# Nanobody changes against a KaiB domain-containing protein

The target, from a KaiB domain-containing protein: MKVSVVYREESDHARAVIDFVRDYQRQTGRELETIDPDSPEGAQFCRTYDIVEYPSIVAASNEGVLQNLWRGLPLPLINELSYYDHDE

The starting nanobody: QWQLVESGGGLVQAGGSLRLSCTASGFTISNAHLGWYRQTAGNEREWVALIYSSGSTDYADSVKGRFTISRDNAKNTVYLQMNSLKPEDTAVYYCTARVEVGPGKSGLYWGQGTPVTVSS

The two are predicted to dock like this:
Amino acid sequence: MKVSVVYREESDHARAVIDFVRDYQRQTGRELETIDPDSPEGAQFCRTYDIVEYPSIVAASNEGVLQNLWRGLPLPLINELSYYDHDE
Amino acid sequence: QWQLVESGGGLVQAGGSLRLSCTASGFTISNAHLGWYRQTAGNEREWVALIYSSGSTDYADSVKGRFTISRDNAKNTVYLQMNSLKPEDTAVYYCTARVEVGPGKSGLYWGQGTPVTVSS
């Protein structure tokens, strides 16, 4: 199961995402993958999961099947994300 | 039954201050992520300030240094202190809470809004 954060680094929401990712690492010991929606790979990711709003967080299976999607601010609770964020 | 109820909005002259309050009922805010949004007519809601359950805060660039979000868990209330107000701060202000409602699930809840008008 993978949890990924989609956000724009040159945006008003960027700092909120950065602080959230830092708090997530501090509390869980895990790093969240971050995705730039303006990169070629990020644009494809956004098309795959219909991400049209930032920031967004995606939990997907290892096969890429969407498990949950959190749109916008405030970002989800850390224990809510850690429910999905595991190696199985 | 949960509710978020905003208060403290009104008419103020540019350069003035207001303090908005938002009191939760039906749930406790201590483990919630809380925030303020604002909306002008014909536009999307825009986030203004966030306070995480950790106590960390973030602000939109347009309000940084002028607005302060805070919480009082004992009163189940979140605040927005707005200083050095400008006419462009005129909007309906909404408080919001993201609250766990089950394993791996949250609800995003909104208040009814409190209007703020800043005259020039």

The site spans the target's Asn68 to Leu77 strand and loop, its Asp12 to Asp19 stretch, and a helix bearing Glu80, Tyr83 and Tyr84. Each chain is numbered sequentially, not by an antibody scheme. All structures and binding effects here are computed, not measured.

The starting nanobody, which has no reliable placement on the target, is the first running best. Every change is made in the binder.

## 1. Positions 32 and 105

How does Ala32→Arg with Lys105→Glu look for binding?

Very promising: predicted binding improves greatly, and both changes are kept. The binder now takes a defined pose, with Glu105 in CDR3 resting against target Leu69 and forming a salt bridge with target Arg71, which lysine would tend to repel. Arg32 in CDR1 makes no consistent contact. The charge reversal is the likelier cause, though it is not tested alone.

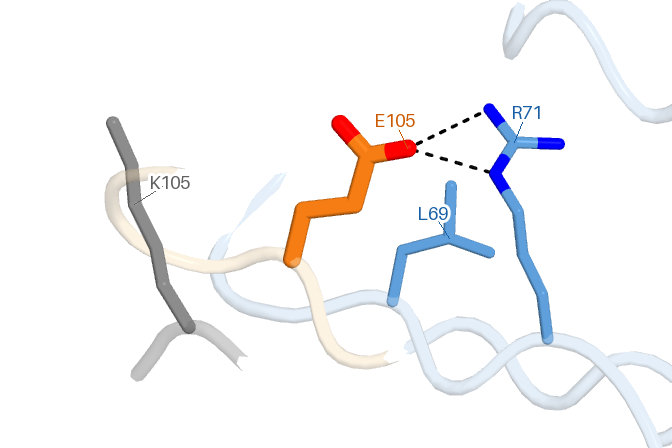
Lys105→Glu, with the old binder overlaid on the new pose: old side chain gray, new one orange, and target Leu69 and Arg71 blue. In every panel, a dashed line is a polar contact in that particular model; the discussion ignores those that don't recur across predictions.

## 2. Positions 100 and 101

Could Glu100→Arg with Val101→Thr boost affinity?

No, predicted binding falls sharply. Neither original CDR3 residue touches the target consistently, yet the mutant has no reliable pose. The contacts do not explain this loss.

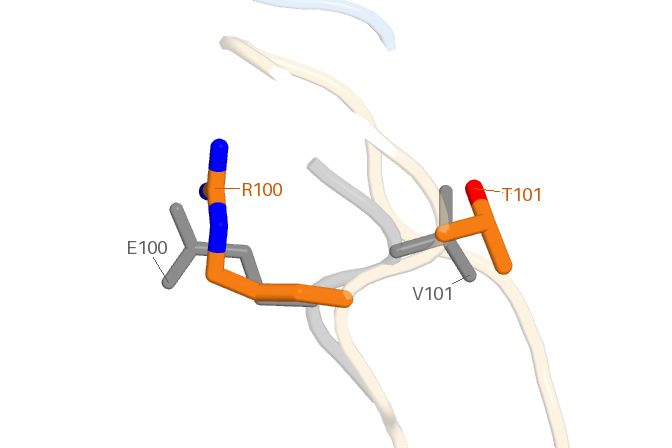
Glu100→Arg and Val101→Thr, with no target residue near enough to draw.

## 3. Positions 107 and 108

Where does the mutant with Gly107→Ser and Leu108→Tyr stand relative to the running best?

Far behind in predicted binding. Beforehand, CDR3's Gly107 grazes target Arg71 and Leu108 makes hydrophobic contact with target Leu73; afterwards, the placement is uncertain. Tyrosine may fit poorly there, or serine may restrict a bend that glycine allows.

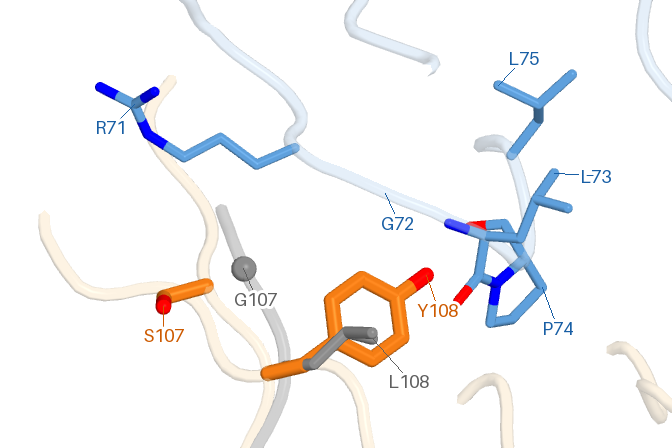
Gly107→Ser and Leu108→Tyr, overlaid on the earlier pose beside target Arg71 to Leu75.

## 4. Positions 98 and 106

Would the mutant with Arg98→Asn and Ser106→Ala outcompete the running best?

No, it is predicted to lose heavily. In CDR3, Arg98 hydrogen-bonds to the target backbone at Arg71, Gly72 and Pro74, a span probably beyond asparagine. Ser106 lies against target Trp70 and pairs backbone to backbone with target Leu69 and Arg71. Alanine could keep that pairing, so suspicion falls on the arginine's removal, but the mutant offers no dependable pose to check.

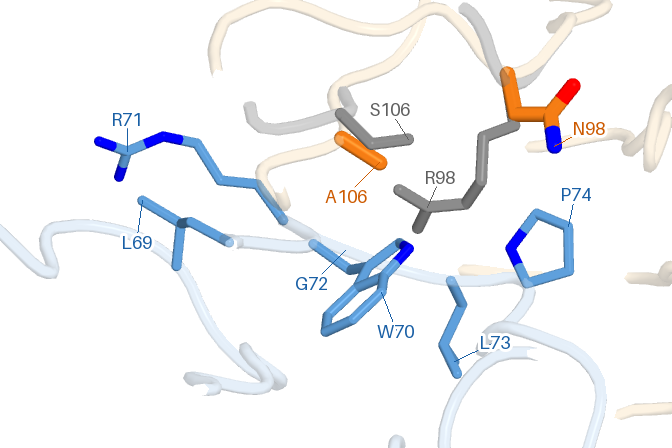
Arg98→Asn and Ser106→Ala, overlaid on the earlier pose beside target Leu69 to Pro74.

## 5. Positions 34 and 106

Does the mutant with Leu34→Trp and Ser106→Asn lose affinity?

Yes, much predicted affinity is lost, along with the defined pose. Leu34 in CDR1 only brushes target Pro74. This position usually points into a nanobody's core, where tryptophan may be too bulky. Asparagine might also upset the pairing of Ser106 with the target backbone.

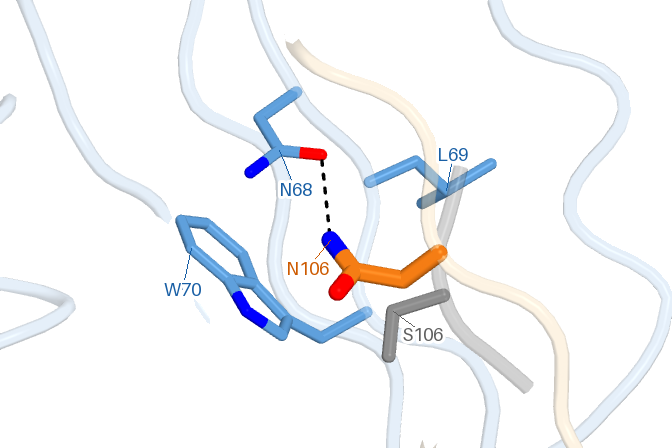
Ser106→Asn beside target Asn68, Leu69 and Trp70.

## 6. Positions 34 and 98

How does Leu34→Ile with Arg98→Trp look for binding?

Very poor: modelled binding deteriorates sharply, and no clear placement remains. Isoleucine is a conservative substitute for a residue that hardly reaches target Pro74. Tryptophan lacks the multiple hydrogen-bond donors that arginine presents to the target loop, making it the more plausible culprit.

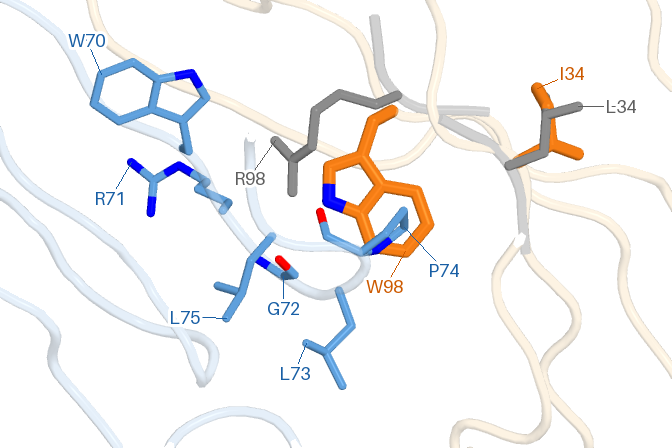
Leu34→Ile and Arg98→Trp, overlaid on the earlier pose beside target Trp70 to Leu75.

## 7. Positions 58 and 99

Could Asp58→Tyr with Val99→Ala strengthen binding?

Yes, the predicted gain is large, and both changes carry forward. Asp58 in CDR2 sits near target Asp19, negative beside negative. Tyr58 instead hydrogen-bonds to that aspartate and lies across target Arg15, Ala16 and Asp19, plausibly turning repulsion into attraction. Ala99 in CDR3 just reaches target Glu80, whereas valine makes no lasting contact.

The pose also moves: binder Tyr52 gains contact with target Ala16, and binder Glu46 leaves the like-charged target Asp12. The gain therefore cannot be assigned to Tyr58 alone.

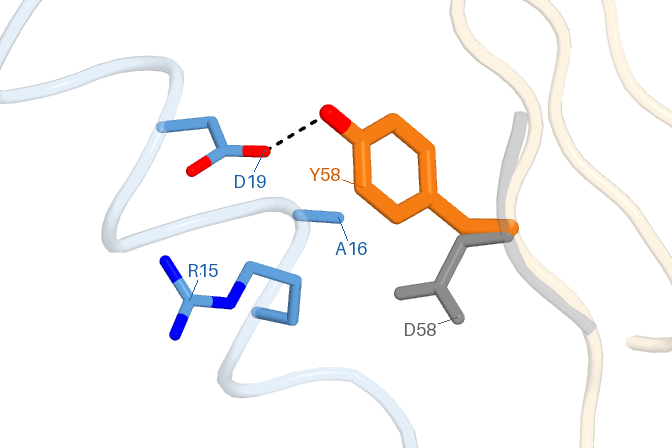
Asp58→Tyr beside target Arg15, Ala16 and Asp19, with the old binder overlaid on the new pose.

## 8. Positions 58 and 108

Where do Tyr58→Pro and Leu108→Lys leave the binder relative to the running best?

Far behind, by prediction. Pro58 still touches target Arg15 and Ala16 but loses Asp19, having no hydroxyl to offer it. Lys108 trades packing against target Pro74 for a hydrogen bond to the backbone of target Leu73. New bonds from binder Ser54 and Ser56 to target Asp23 and Arg22, respectively, apparently cannot compensate.

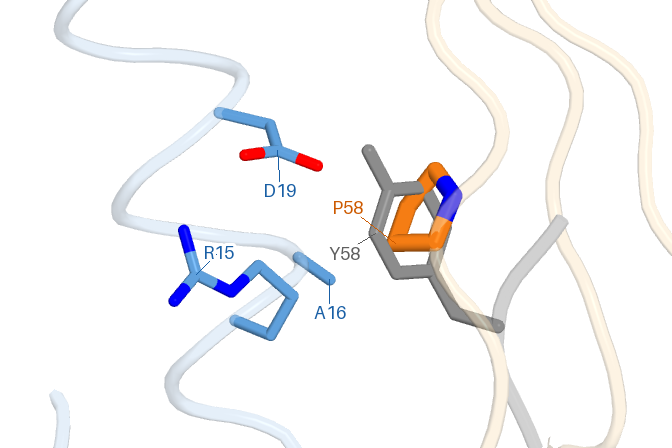
Tyr58→Pro beside target Arg15, Ala16 and Asp19.

## 9. Positions 33 and 107

Would the mutant with His33→Asn and Gly107→Glu outcompete the running best?

Yes, it is predicted to, and it becomes the running best. His33 in CDR1 leans on target Pro74 and Leu77; the smaller Asn33 keeps the Pro74 contact and hydrogen-bonds to the backbone of target Leu75. Binder Tyr52 moves from target Ala16 onto Pro74 and Leu75, also bonding to the Leu75 backbone. Glu107, like the glycine it replaces, has no regular partner, so the benefit probably comes from the closer fit to the target loop.

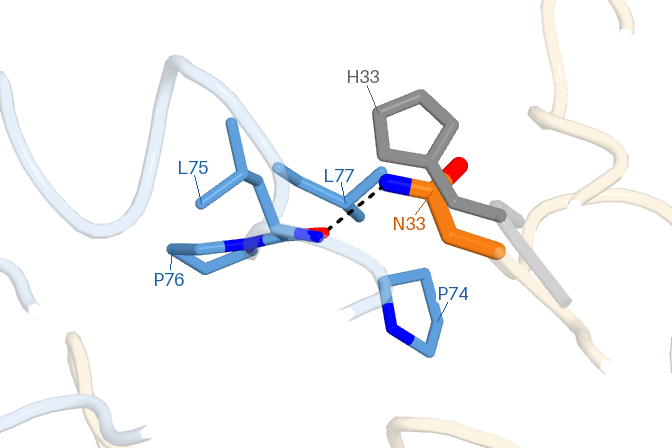
His33→Asn beside target Pro74 to Leu77.

## 10. Positions 50 and 58

Does the mutant with Leu50→Ile and Tyr58→Lys lose affinity?

Yes, computed affinity drops steeply, and the pose becomes uncertain. Leu50 in CDR2 sits against target Leu73 and Pro74, where isoleucine's different branching may fit badly. Lys58 could in principle pair with target Asp19, but it gives up the ring and would bring positive charge near target Arg15.

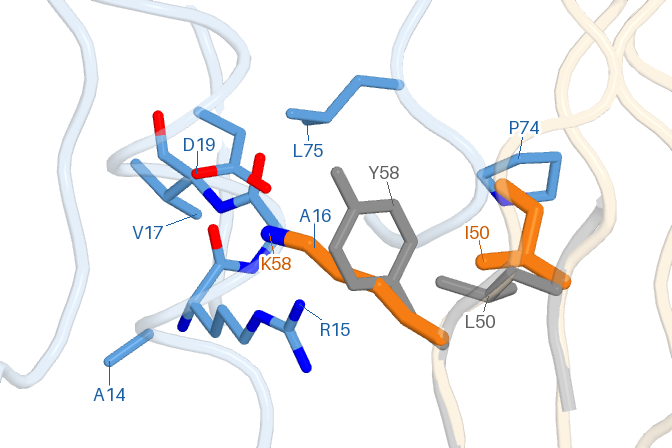
Leu50→Ile and Tyr58→Lys, overlaid on the earlier pose near target Arg15, Ala16, Asp19, Pro74 and Leu75.

## 11. Positions 59 and 96

How does Tyr59→Trp with Thr96→Ser look for binding?

Poor: predicted binding is much weaker. Before and after, position 59 in CDR2 only grazes target Asp12, and position 96 in CDR3 only grazes target Pro74, so direct contacts explain little. However, binder Tyr52 leaves target Pro74 and Leu75 and returns to Ala16, suggesting an indirect cost.

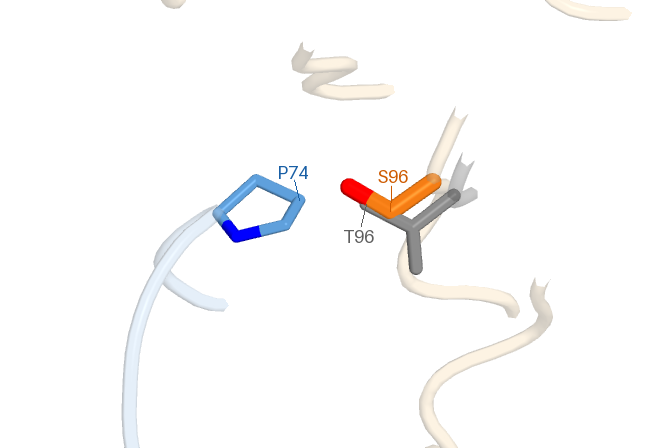
Thr96→Ser beside target Pro74.

## 12. Positions 58 and 98

Could Tyr58→Asp with Arg98→Ser boost affinity?

No, expected binding is greatly reduced, with no trustworthy pose. Aspartate would restore the repulsion with target Asp19 and forfeit the ring's packing. Serine is probably too short to replace Arg98, which bonds to the target backbone at Arg71, Gly72 and Pro74 and rests on target Pro76.

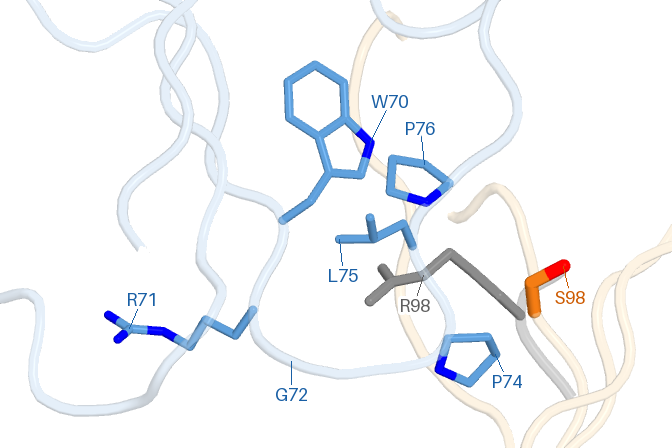
Arg98→Ser, overlaid on the earlier pose near target Arg71, Gly72, Pro74 and Pro76.

## 13. Positions 58 and 104

Where does the mutant with Tyr58→Ile and Gly104→Trp stand against the running best?

Far behind in modelled binding. Ile58 touches target Ala16 and Asp19 but loses the Arg15 contact and the hydrogen bond. In CDR3, the Gly104 backbone bonds to target Asn68 and Tyr84, whereas Trp104 finds no lasting partner. The pose shifts too, parting binder Trp47 from target His13 and binder Tyr52 from target Pro74. Either change could be responsible.

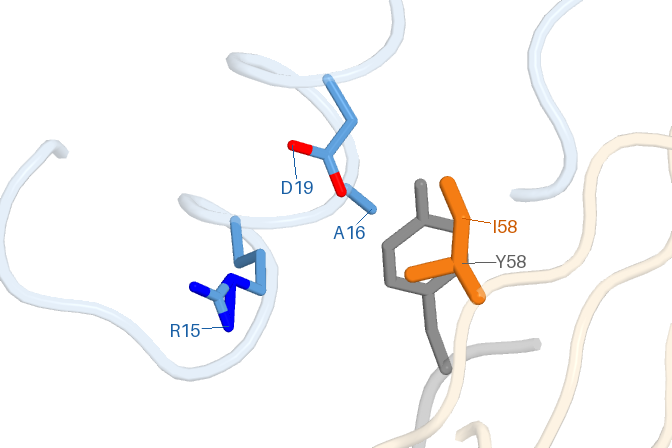
Tyr58→Ile beside target Arg15, Ala16 and Asp19.

## 14. Positions 52 and 103

Would the mutant with Tyr52→Asp and Pro103→Thr outcompete the running best?

No, it is expected to lose by a wide margin, and it cannot be placed reliably. Tyr52 in CDR2 covers target Pro74 and Leu75, a nonpolar patch ill suited to a short, charged aspartate. Pro103 in CDR3 rests against target Tyr83, and threonine may sacrifice both that fit and proline's rigidity.

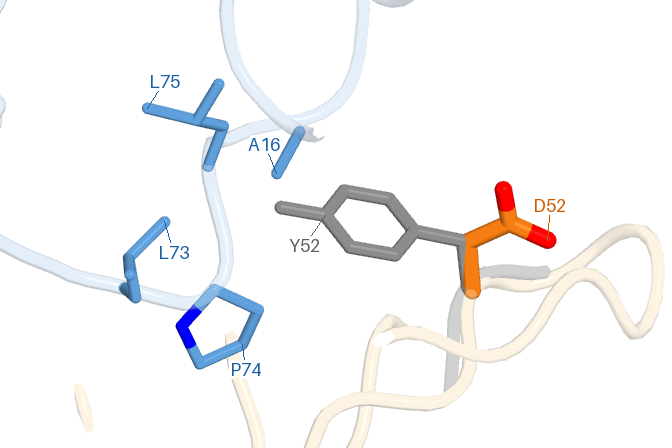
Tyr52→Asp, overlaid on the earlier pose beside target Ala16 and Leu73 to Leu75.

## 15. Positions 33 and 104

Does the mutant with Asn33→Tyr and Gly104→Leu lose affinity?

Yes, predicted affinity falls. Tyr33 touches target Phe20, Pro74 and Leu77 but lacks asparagine's bond to the Leu75 backbone, and binder Tyr52 again withdraws to target Ala16. Leu104 exchanges the hydrogen bonds to target Asn68 and Tyr84 for contact with target Gln67. The added packing seems not to repay the lost bonds.

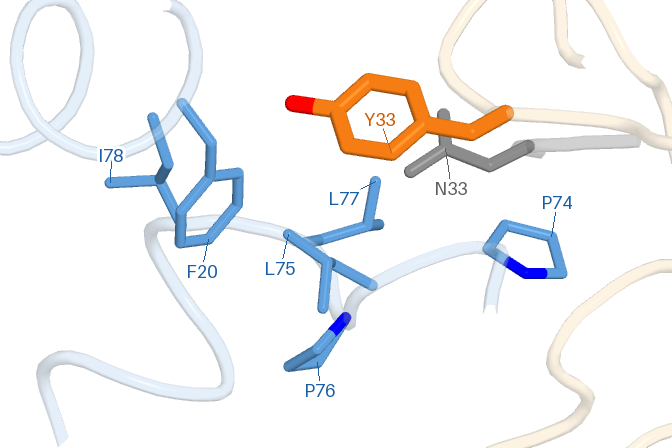
Asn33→Tyr beside target Phe20 and Pro74 to Ile78.

## 16. Positions 104 and 108

How does Gly104→Thr with Leu108→Tyr look for binding?

Poor: computed binding deteriorates greatly. Tyr108 lies along target Arg71, Gly72 and Leu73 and bonds to their backbone, but loses leucine's contact with target Pro74. The Thr104 backbone bonds to target Gln67 instead of Asn68 and Tyr84. Binder Pro103 leaves target Tyr83, binder Ser106 loses a bond to target Glu80, and binder Glu100 approaches that same negative charge. A rearranged CDR3 may cost more than the new bonds supply.

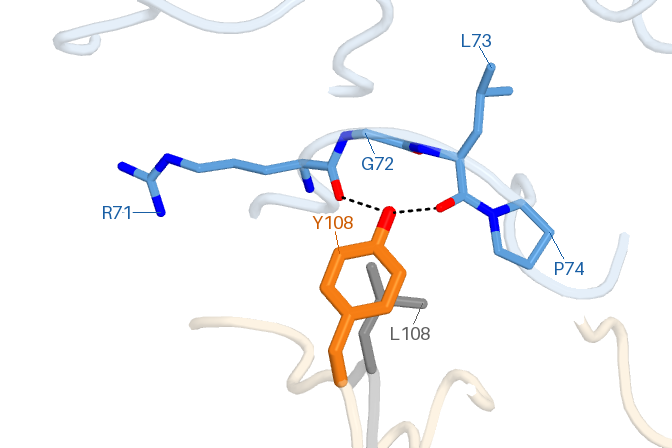
Leu108→Tyr beside target Arg71 to Pro74.

## What this target wants from a binder

The overall best is mutant 9, predicted to bind far better than the start. It carries Ala32→Arg, His33→Asn, Asp58→Tyr, Val99→Ala, Lys105→Glu and Gly107→Glu.

Its sequence: QWQLVESGGGLVQAGGSLRLSCTASGFTISNRNLGWYRQTAGNEREWVALIYSSGSTYYADSVKGRFTISRDNAKNTVYLQMNSLKPEDTAVYYCTARAEVGPGESELYWGQGTPVTVSS

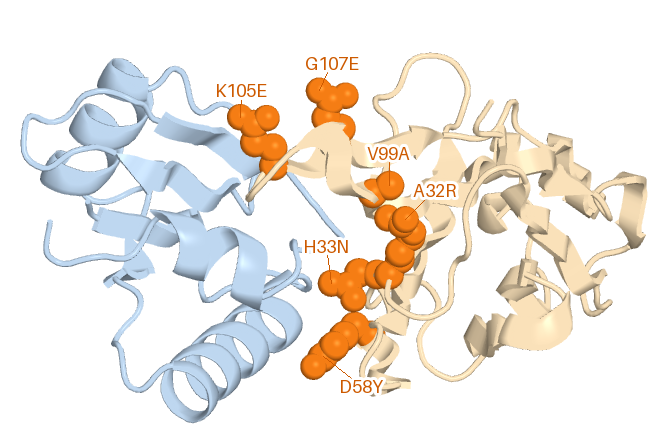
The final complex, with the target pale blue, the binder pale orange and side chains that differ from the start as orange spheres.

Because the changes come in pairs, preferences at single positions are inferences. The predictions favor a binder that covers the target's nonpolar Leu73 to Pro76 segment while hydrogen-bonding to the loop's backbone. Leu50 and Leu108 supply aliphatic packing, joined by the rings of framework Tyr37 and Trp47. The backbone bonds call for a long arginine at 98, a small amide at 33 and tyrosine at 52, with Tyr37 also contributing.

On one flank, the predictions favor binder Tyr58, which both covers target Arg15 and Ala16 and bonds to Asp19. On the other, they favor compact CDR3 residues: Pro103 against target Tyr83, Gly104 bonding to target Asn68 and Tyr84, and Ser106 bonding to target Glu80. The early salt bridge from binder Glu105 is not among the final contacts.

They argue against charge or loss of the ring at binder positions 52 and 58, against replacing Arg98 or Leu108, and against adding a side chain at 104. Even conservative changes deserve caution if they draw Tyr52 away from the target loop.